The target is a bacterial acyl carrier protein, with the sequence: MVFEKVKAILSEQFDVEEDSITLDTSVVDDLGADSLDVVDLLMSIEDEFEIEIPDTEIDNIKTVGELVKYIEEHV

The starting nanobody, numbered sequentially along its chain, is: EVQLVESGGGLVQPGGSLTLSCAASGFTIGNESSAWYRQAPGKKRELVAFITSEGVTLYMDSVKGRFTISRDNAKNSVYLQMNSLRAEDTAVYYCAARDSELKRWSWGQGTLVTVSS

Folding the sequences together gives this model.
Amino acid sequence: MVFEKVKAILSEQFDVEEDSITLDTSVVDDLGADSLDVVDLLMSIEDEFEIEIPDTEIDNIKTVGELVKYIEEHV
Amino acid sequence: EVQLVESGGGLVQPGGSLTLSCAASGFTIGNESSAWYRQAPGKKRELVAFITSEGVTLYMDSVKGRFTISRDNAKNSVYLQMNSLRAEDTAVYYCAARDSELKRWSWGQGTLVTVSS
Repeated sequence: MVFEKVKAILSEQFDVEEDSITLDTSVVDDLGADSLDVVDLLMSIEDEFEIEIPDTEIDNIKTVGELVKYIEEHV
Repeated sequence: EVQLVESGGGLVQPGGSLTLSCAASGFTIGNESSAWYRQAPGKKRELVAFITSEGVTLYMDSVKGRFTISRDNAKNSVYLQMNSLRAEDTAVYYCAARDSELKRWSWGQGTLVTVSS
């Protein structure tokens, strides 16, 4: 459930196929995100899941799996 | 009671400047993060500028050097200074600010900026 929603958000933001996204996908290295892209992603996640992600997490979340784990721990 | 109200939009010629203001009422922005988004007709909403809780500013590439986000705690407000405006900057601009107490984002209703001859 969480992973599927995260894949949909990533697919829309980065124009990639959902099937290409795994828990090991790197947001910066594989999807090419810069700092603004990461901020935009985190705000989208906060909105979708109604959680808080402090802006100090911008540098800490590196993979899709880490993002999914963070969401699961805070919902 | 909790509101963000944008102002400062309008019609401006290419190369012109506008200052957008975003005033919070019913809550305090404090040192929380704030953002400006924009949405042109038929396009996806896009993040234009962001200011972190520590005051670090981030901008989309197409506005770097032209736009400046700032925060004024005394006025409980966020600003977007837009210089060297271009036709592609035409959009409705939305302010977003995190409530310092609830830790949730509040969004304004938008202010229209039209850049046209």

All structures and binding outcomes here are predictions from a modeled interface, not measurements.

Trial 1 introduces S33N+V56R+R98W, which improves predicted affinity over the starting design. In CDR2, Val56 has no stable partner, whereas Arg56 forms a salt bridge with target Asp59. In CDR3, Arg98's salt bridges to target Glu46 and Glu52 and its hydrogen bond to the Ile53 backbone give way to Trp98, which lies against target Glu46, Ile51 and Glu52 and hydrogen-bonds to Glu52. In CDR1, Asn33 retains serine's hydrogen bond to target Asp55. The trial does not separate their contributions, and all three mutations are carried into the reference, the best design so far.

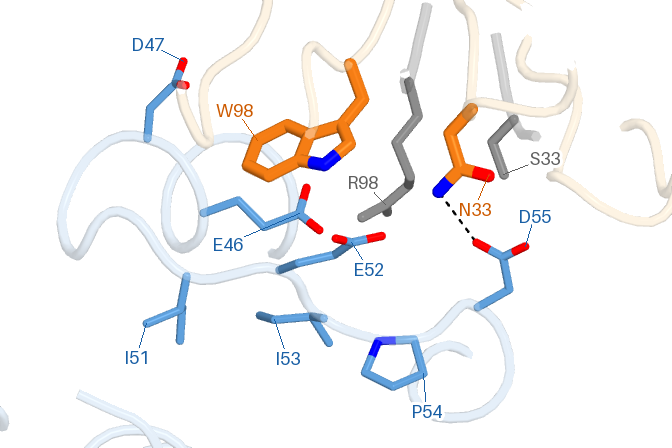
R98W and S33N near target Glu46, Ile51, Glu52, Ile53 and Asp55, with old side chains in gray, new ones in orange and target residues in blue. The close-ups each come from a single predicted structure, whose polar contacts are dashed; the description keeps to bonds found in a majority of the models.

In trial 2, predicted binding under E54R is impaired. Glu54 in CDR2 only grazes target Asp55, while Arg54 makes a salt bridge and a backbone hydrogen bond to it. That aspartate also exchanges binder Asn33 for Thr52 as a hydrogen-bond partner. These seemingly favorable contacts do not explain the decline, and Glu54 stays.

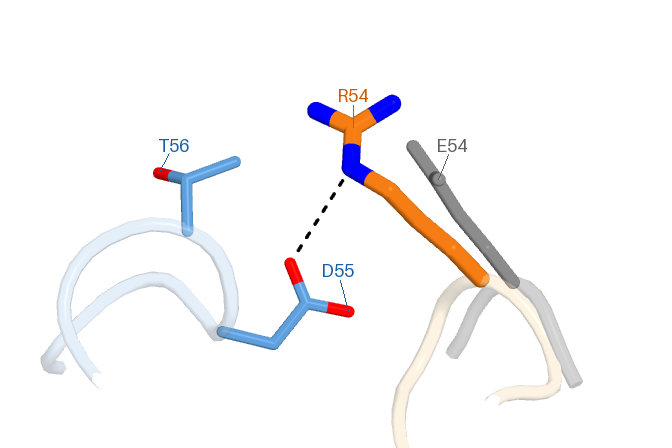
E54R beside target Asp55 and Thr56.

Trial 3, W105Y, amounts to a predicted setback. Trp105 in CDR3 rests on target Met43 and Asp47, hydrogen-bonds to Glu46 and bonds through its backbone to Asp47. Tyr105 reproduces all of this, although binder Asn33 and Ser53 lose hydrogen bonds to target Asp55, and binder Lys44 loses a salt bridge to target Glu12. The larger indole may cover this helix better than a phenol, and it is retained.

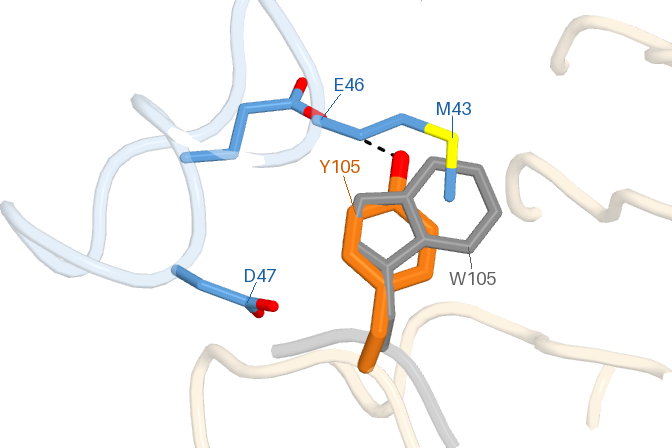
W105Y with target Met43, Glu46 and Asp47.

In trial 4, W105L is predicted to bind more weakly than the reference and is dropped. Leu105 still touches target Met43 and Asp47 but makes neither of tryptophan's hydrogen bonds, and binder Asn33 and Ser53 again lose their bonds to target Asp55. Together with the tyrosine result, this suggests that both ring size and hydrogen bonding matter here.

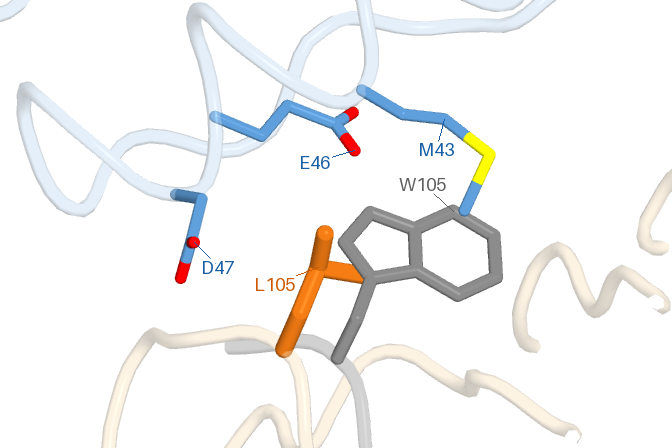
W105L with target Met43, Glu46 and Asp47.

Trial 5, L58N, weakens predicted affinity. Binder Leu58 in CDR2 contacts target Ile58, whereas Asn58 hydrogen-bonds to target Ser35 and leans on Leu36. The salt bridge from binder Arg56 to target Asp59 also disappears. The new polar contact apparently does not repay these losses, and leucine stays.

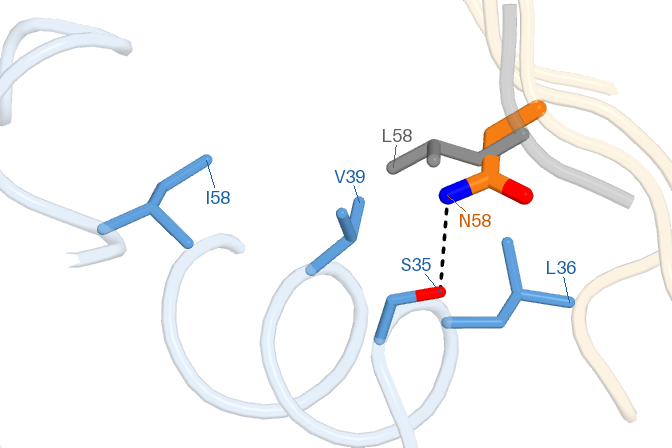
L58N among target Ser35, Leu36, Val39 and Ile58.

In trial 6, modeled binding under T52S is improved. Thr52 in CDR2 sits against target Asp55, and Ser52 keeps that contact while adding a hydrogen bond. Removing the methyl group may let the hydroxyl approach the carboxylate more easily. The gain comes even though binder Asn33 and Ser53 lose their bonds to target Asp55 and binder Phe50 leaves target Met43. T52S joins the reference.

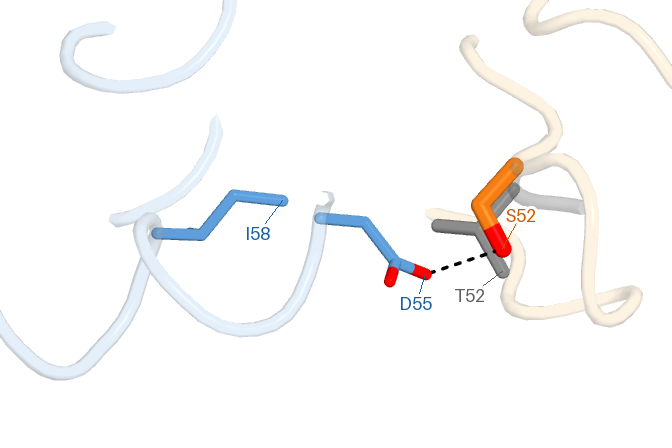
T52S next to target Asp55 and Ile58.

Trial 7, E54R on the Ser52 background, is predicted to be a neutral change. Arg54 again replaces a marginal contact with a salt bridge to target Asp55, this time without altering other contacts. Pairing these charges thus helps in neither background, perhaps because an exposed salt bridge gains little over hydration. The reference is unchanged.

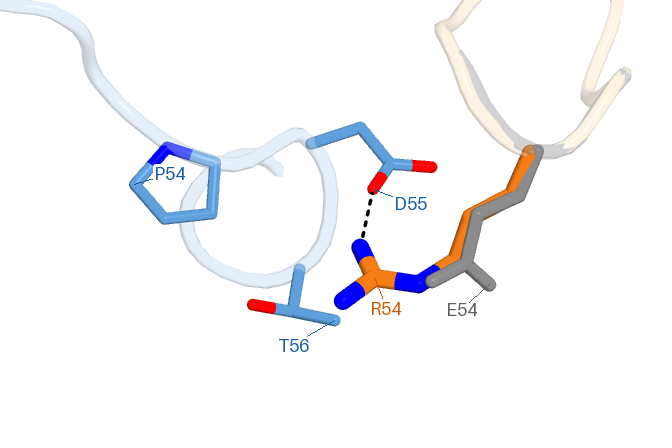
E54R beside target Pro54, Asp55 and Thr56.

In trial 8, R56N+S100N+W105M is predicted to bind far more weakly than the reference and is discarded. Asn56 gives up the salt bridge to target Asp59. Met105 keeps the packing against target Met43 and Asp47 but loses the hydrogen bonds to Glu46 and Asp47. Asn100 in CDR3, like serine, only brushes target Glu52, which loses its hydrogen bond to binder Trp98. Binder positions 56 and 105 are the likelier causes, though their shares are unresolved.

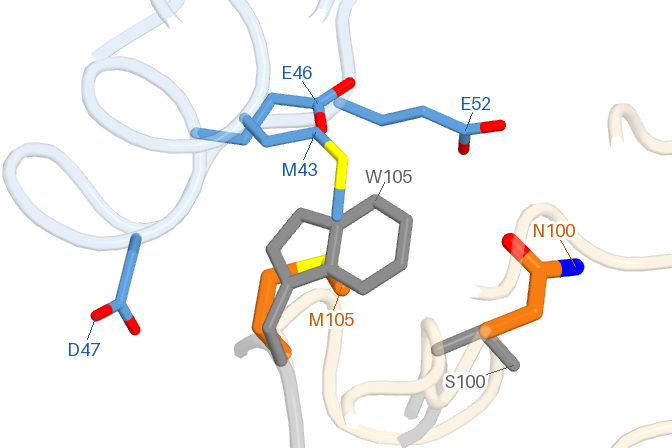
W105M and S100N near target Met43, Glu46, Asp47 and Glu52.

Trial 9, N33Y, sharply weakens predicted affinity. In this reference Asn33 scarcely reaches target Ile53. Tyr33 spreads over target Ile53, Pro54 and Asp55 and hydrogen-bonds to the backbone of Ile53 and Asp55. The added contacts do not account for so large a loss, although the ring may be too bulky for the site. Asn33 is kept.

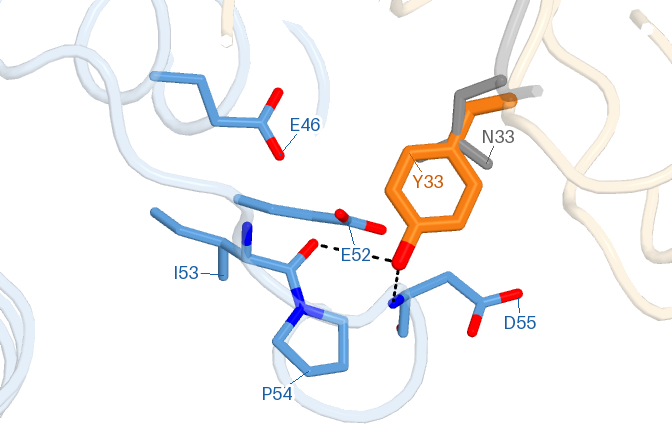
N33Y with target Glu46, Glu52, Ile53, Pro54 and Asp55.

In trial 10, predicted binding under K103R is preserved. Lys103 in CDR3 lies along target Glu50, and Arg103 does the same while adding a hydrogen bond to that residue's backbone. Either long, basic side chain seems adequate, and the reference keeps lysine.

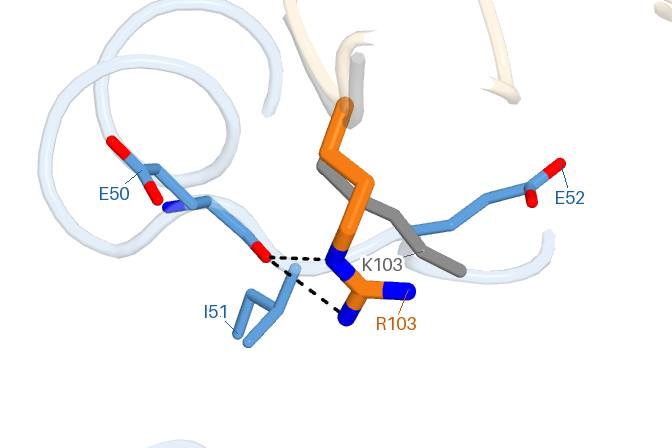
K103R alongside target Glu50, Ile51 and Glu52.

Trial 11, E32N, comes out as a neutral change in the model. Glu32 in CDR1 places a negative charge near target Glu52, while Asn32 removes the charge and makes only a glancing contact. The repulsion appears to cost little, and the mutation is not adopted.

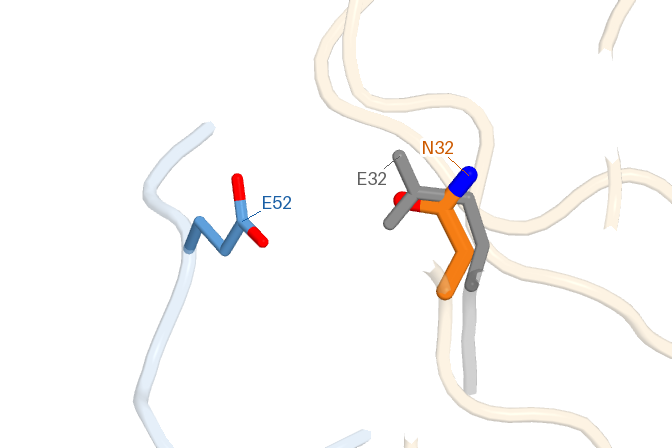
E32N near target Glu52.

In trial 12, A35G gives weaker computed binding than the reference. The methyl group of Ala35 in CDR1 meets target Met43, and glycine makes no lasting contact. Even this small hydrophobic contact seems worthwhile, so alanine stays.

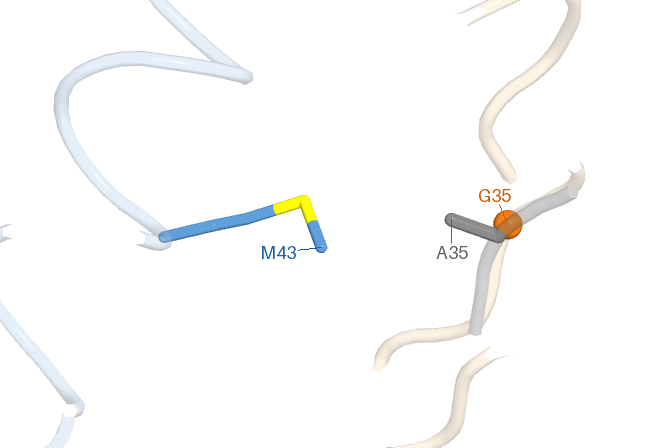
A35G next to target Met43.

Trial 13, R56N alone, weakens predicted affinity. The short, neutral Asn56 cannot replace the salt bridge to target Asp59. Binder Ser52 also loses its hold on target Asp55 and binder Trp98 its hydrogen bond to target Glu52, while binder Trp107 gains contact with target Met43. This supports a contribution from Arg56, which is retained, and suggests that its removal explains only part of the larger loss in trial 8.

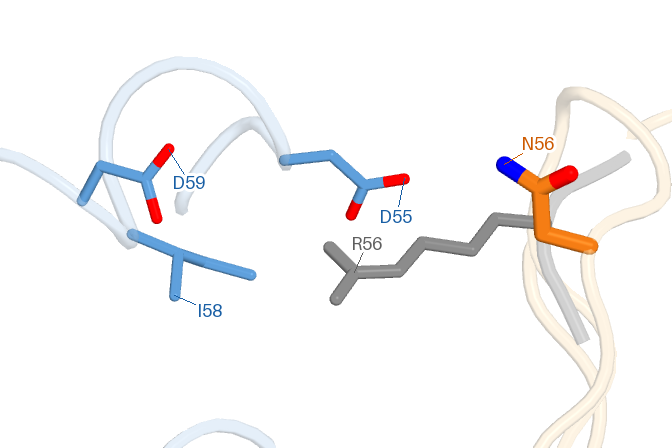
R56N with target Asp55, Ile58 and Asp59.

In trial 14, predicted binding under E32D+N33Q+F50R is impaired. Asp32 remains close to the like charge of target Glu52, and Gln33 exchanges a faint contact with target Ile53 for a hydrogen bond to Glu46. Arg50 in CDR2 keeps phenylalanine's contact with target Val39 and adds a salt bridge to Asp55, but the bridge from binder Arg56 to target Asp59 is lost. The neighboring arginines may interfere with each other, although no single mutation can be blamed. None is kept.

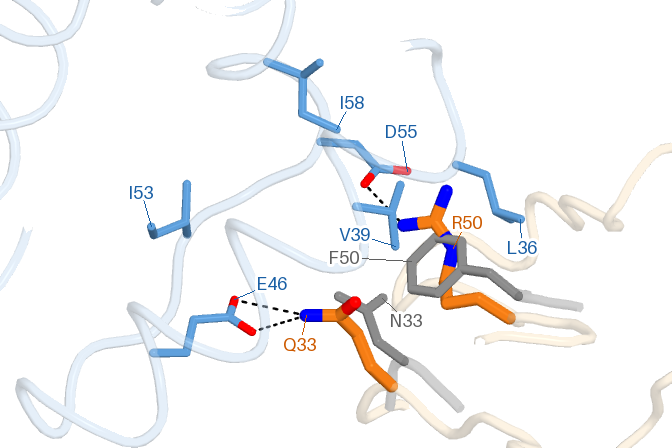
F50R and N33Q near target Val39, Glu46, Ile53 and Asp55.

Trial 15, F50W, is a predicted improvement. Phe50 contacts only target Val39, whereas Trp50 also reaches target Asp55 and Ile58. The larger ring plausibly fills more of the space between these helical segments. Target Asp55 meanwhile loses its contacts with binder Ser52 and regains a hydrogen bond from binder Asn33. F50W enters the reference.

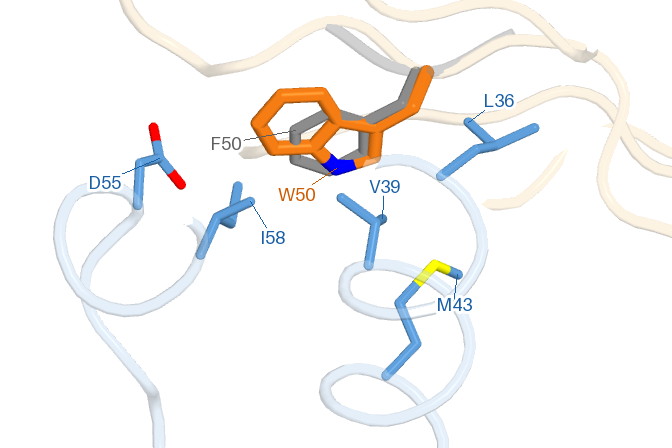
F50W among target Leu36, Val39, Met43, Asp55 and Ile58.

In trial 16, S53G is about equivalent to the reference in predicted binding. Ser53 in CDR2 hardly engages target Asp55, and Gly53 has no persistent contact, while binder Ser52 recovers its hydrogen bond to that aspartate. The Ser53 side chain seems dispensable, but the reference stands.

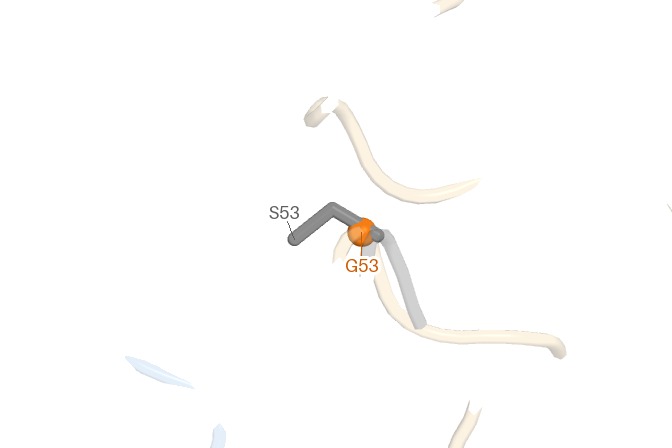
Close-up of S53G in the binder.

Trial 17, G30S, leaves predicted affinity essentially as it is. Neither glycine nor serine at this CDR1 position stays in contact with the target, which is consistent with the lack of effect. Gly30 remains.

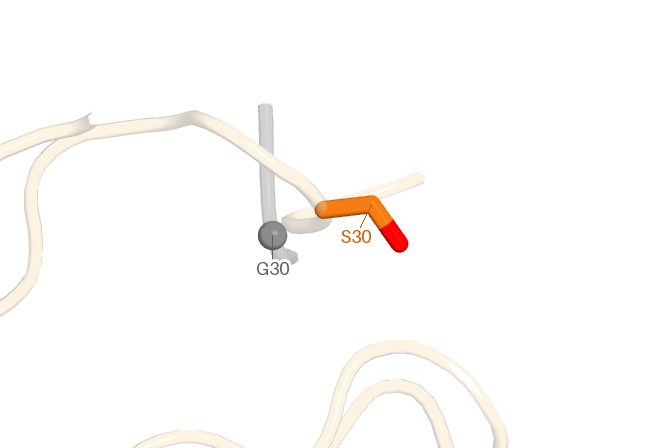
Close-up of G30S in the binder.

In trial 18, predicted binding under L58T is severely impaired. Binder Leu58 now rests on target Ser35, and Thr58 touches both target Ser35 and Leu36. Elsewhere, binder Tyr37 loses its packing against target Asp40, and binder Lys44 its salt bridge to target Asp15. Target Asp55 trades binder Asn33 for Ser52 and now lies near the like charge of binder Glu54. As with asparagine, a polar replacement for leucine appears to unsettle contacts beyond its own site, and it is not adopted.

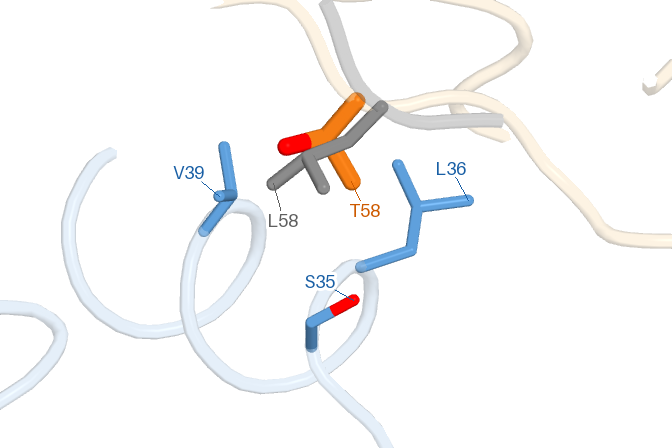
L58T with target Ser35, Leu36 and Val39.

The best design overall carries S33N+F50W+T52S+V56R+R98W. It is predicted to bind far better than the starting nanobody, and its interface is modeled with confidence.

Its sequence is: EVQLVESGGGLVQPGGSLTLSCAASGFTIGNENSAWYRQAPGKKRELVAWISSEGRTLYMDSVKGRFTISRDNAKNSVYLQMNSLRAEDTAVYYCAAWDSELKRWSWGQGTLVTVSS

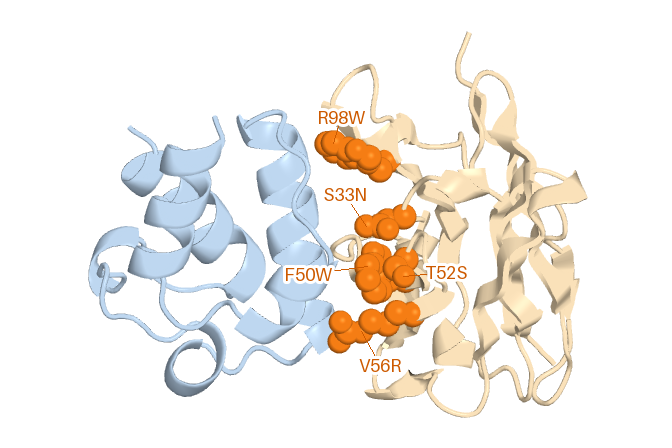
The whole final complex, with the target in pale blue, the binder in pale orange and side chains that differ from the start as orange spheres.

Although this target is strongly acidic, the predictions favor broad aromatic packing with selectively placed positive charge. Tryptophan suits binder position 50, across target Val39, Asp55 and Ile58, and position 105, where it covers target Met43 and Asp47 and hydrogen-bonds to Glu46. Binder Trp98 covers target Glu46, Ile51 and Glu52, though its benefit is never tested alone. The best-supported charge is binder Arg56, paired with target Asp59.

Around these, the models favor alanine at binder position 35 against target Met43, leucine at binder position 58, and the compact polar side chains of binder Asn33 and Ser52 near target Asp55. The unmutated framework completes the interface, with Tyr37 on target Asp40 and Met43, Leu47 on target Leu36, Val39 and Asp40, and Lys44 on target Glu12 and Asp15.

On the binder, the predictions disfavor tyrosine at 33, glycine at 35, asparagine at 56, short polar residues at 58 and smaller substitutes for Trp105. The mutations tried alone at 30, 32, 53 and 103 make little difference, and arginine at 54 is neutral at best, so an extra salt bridge or hydrogen bond is not by itself a reason to expect tighter binding.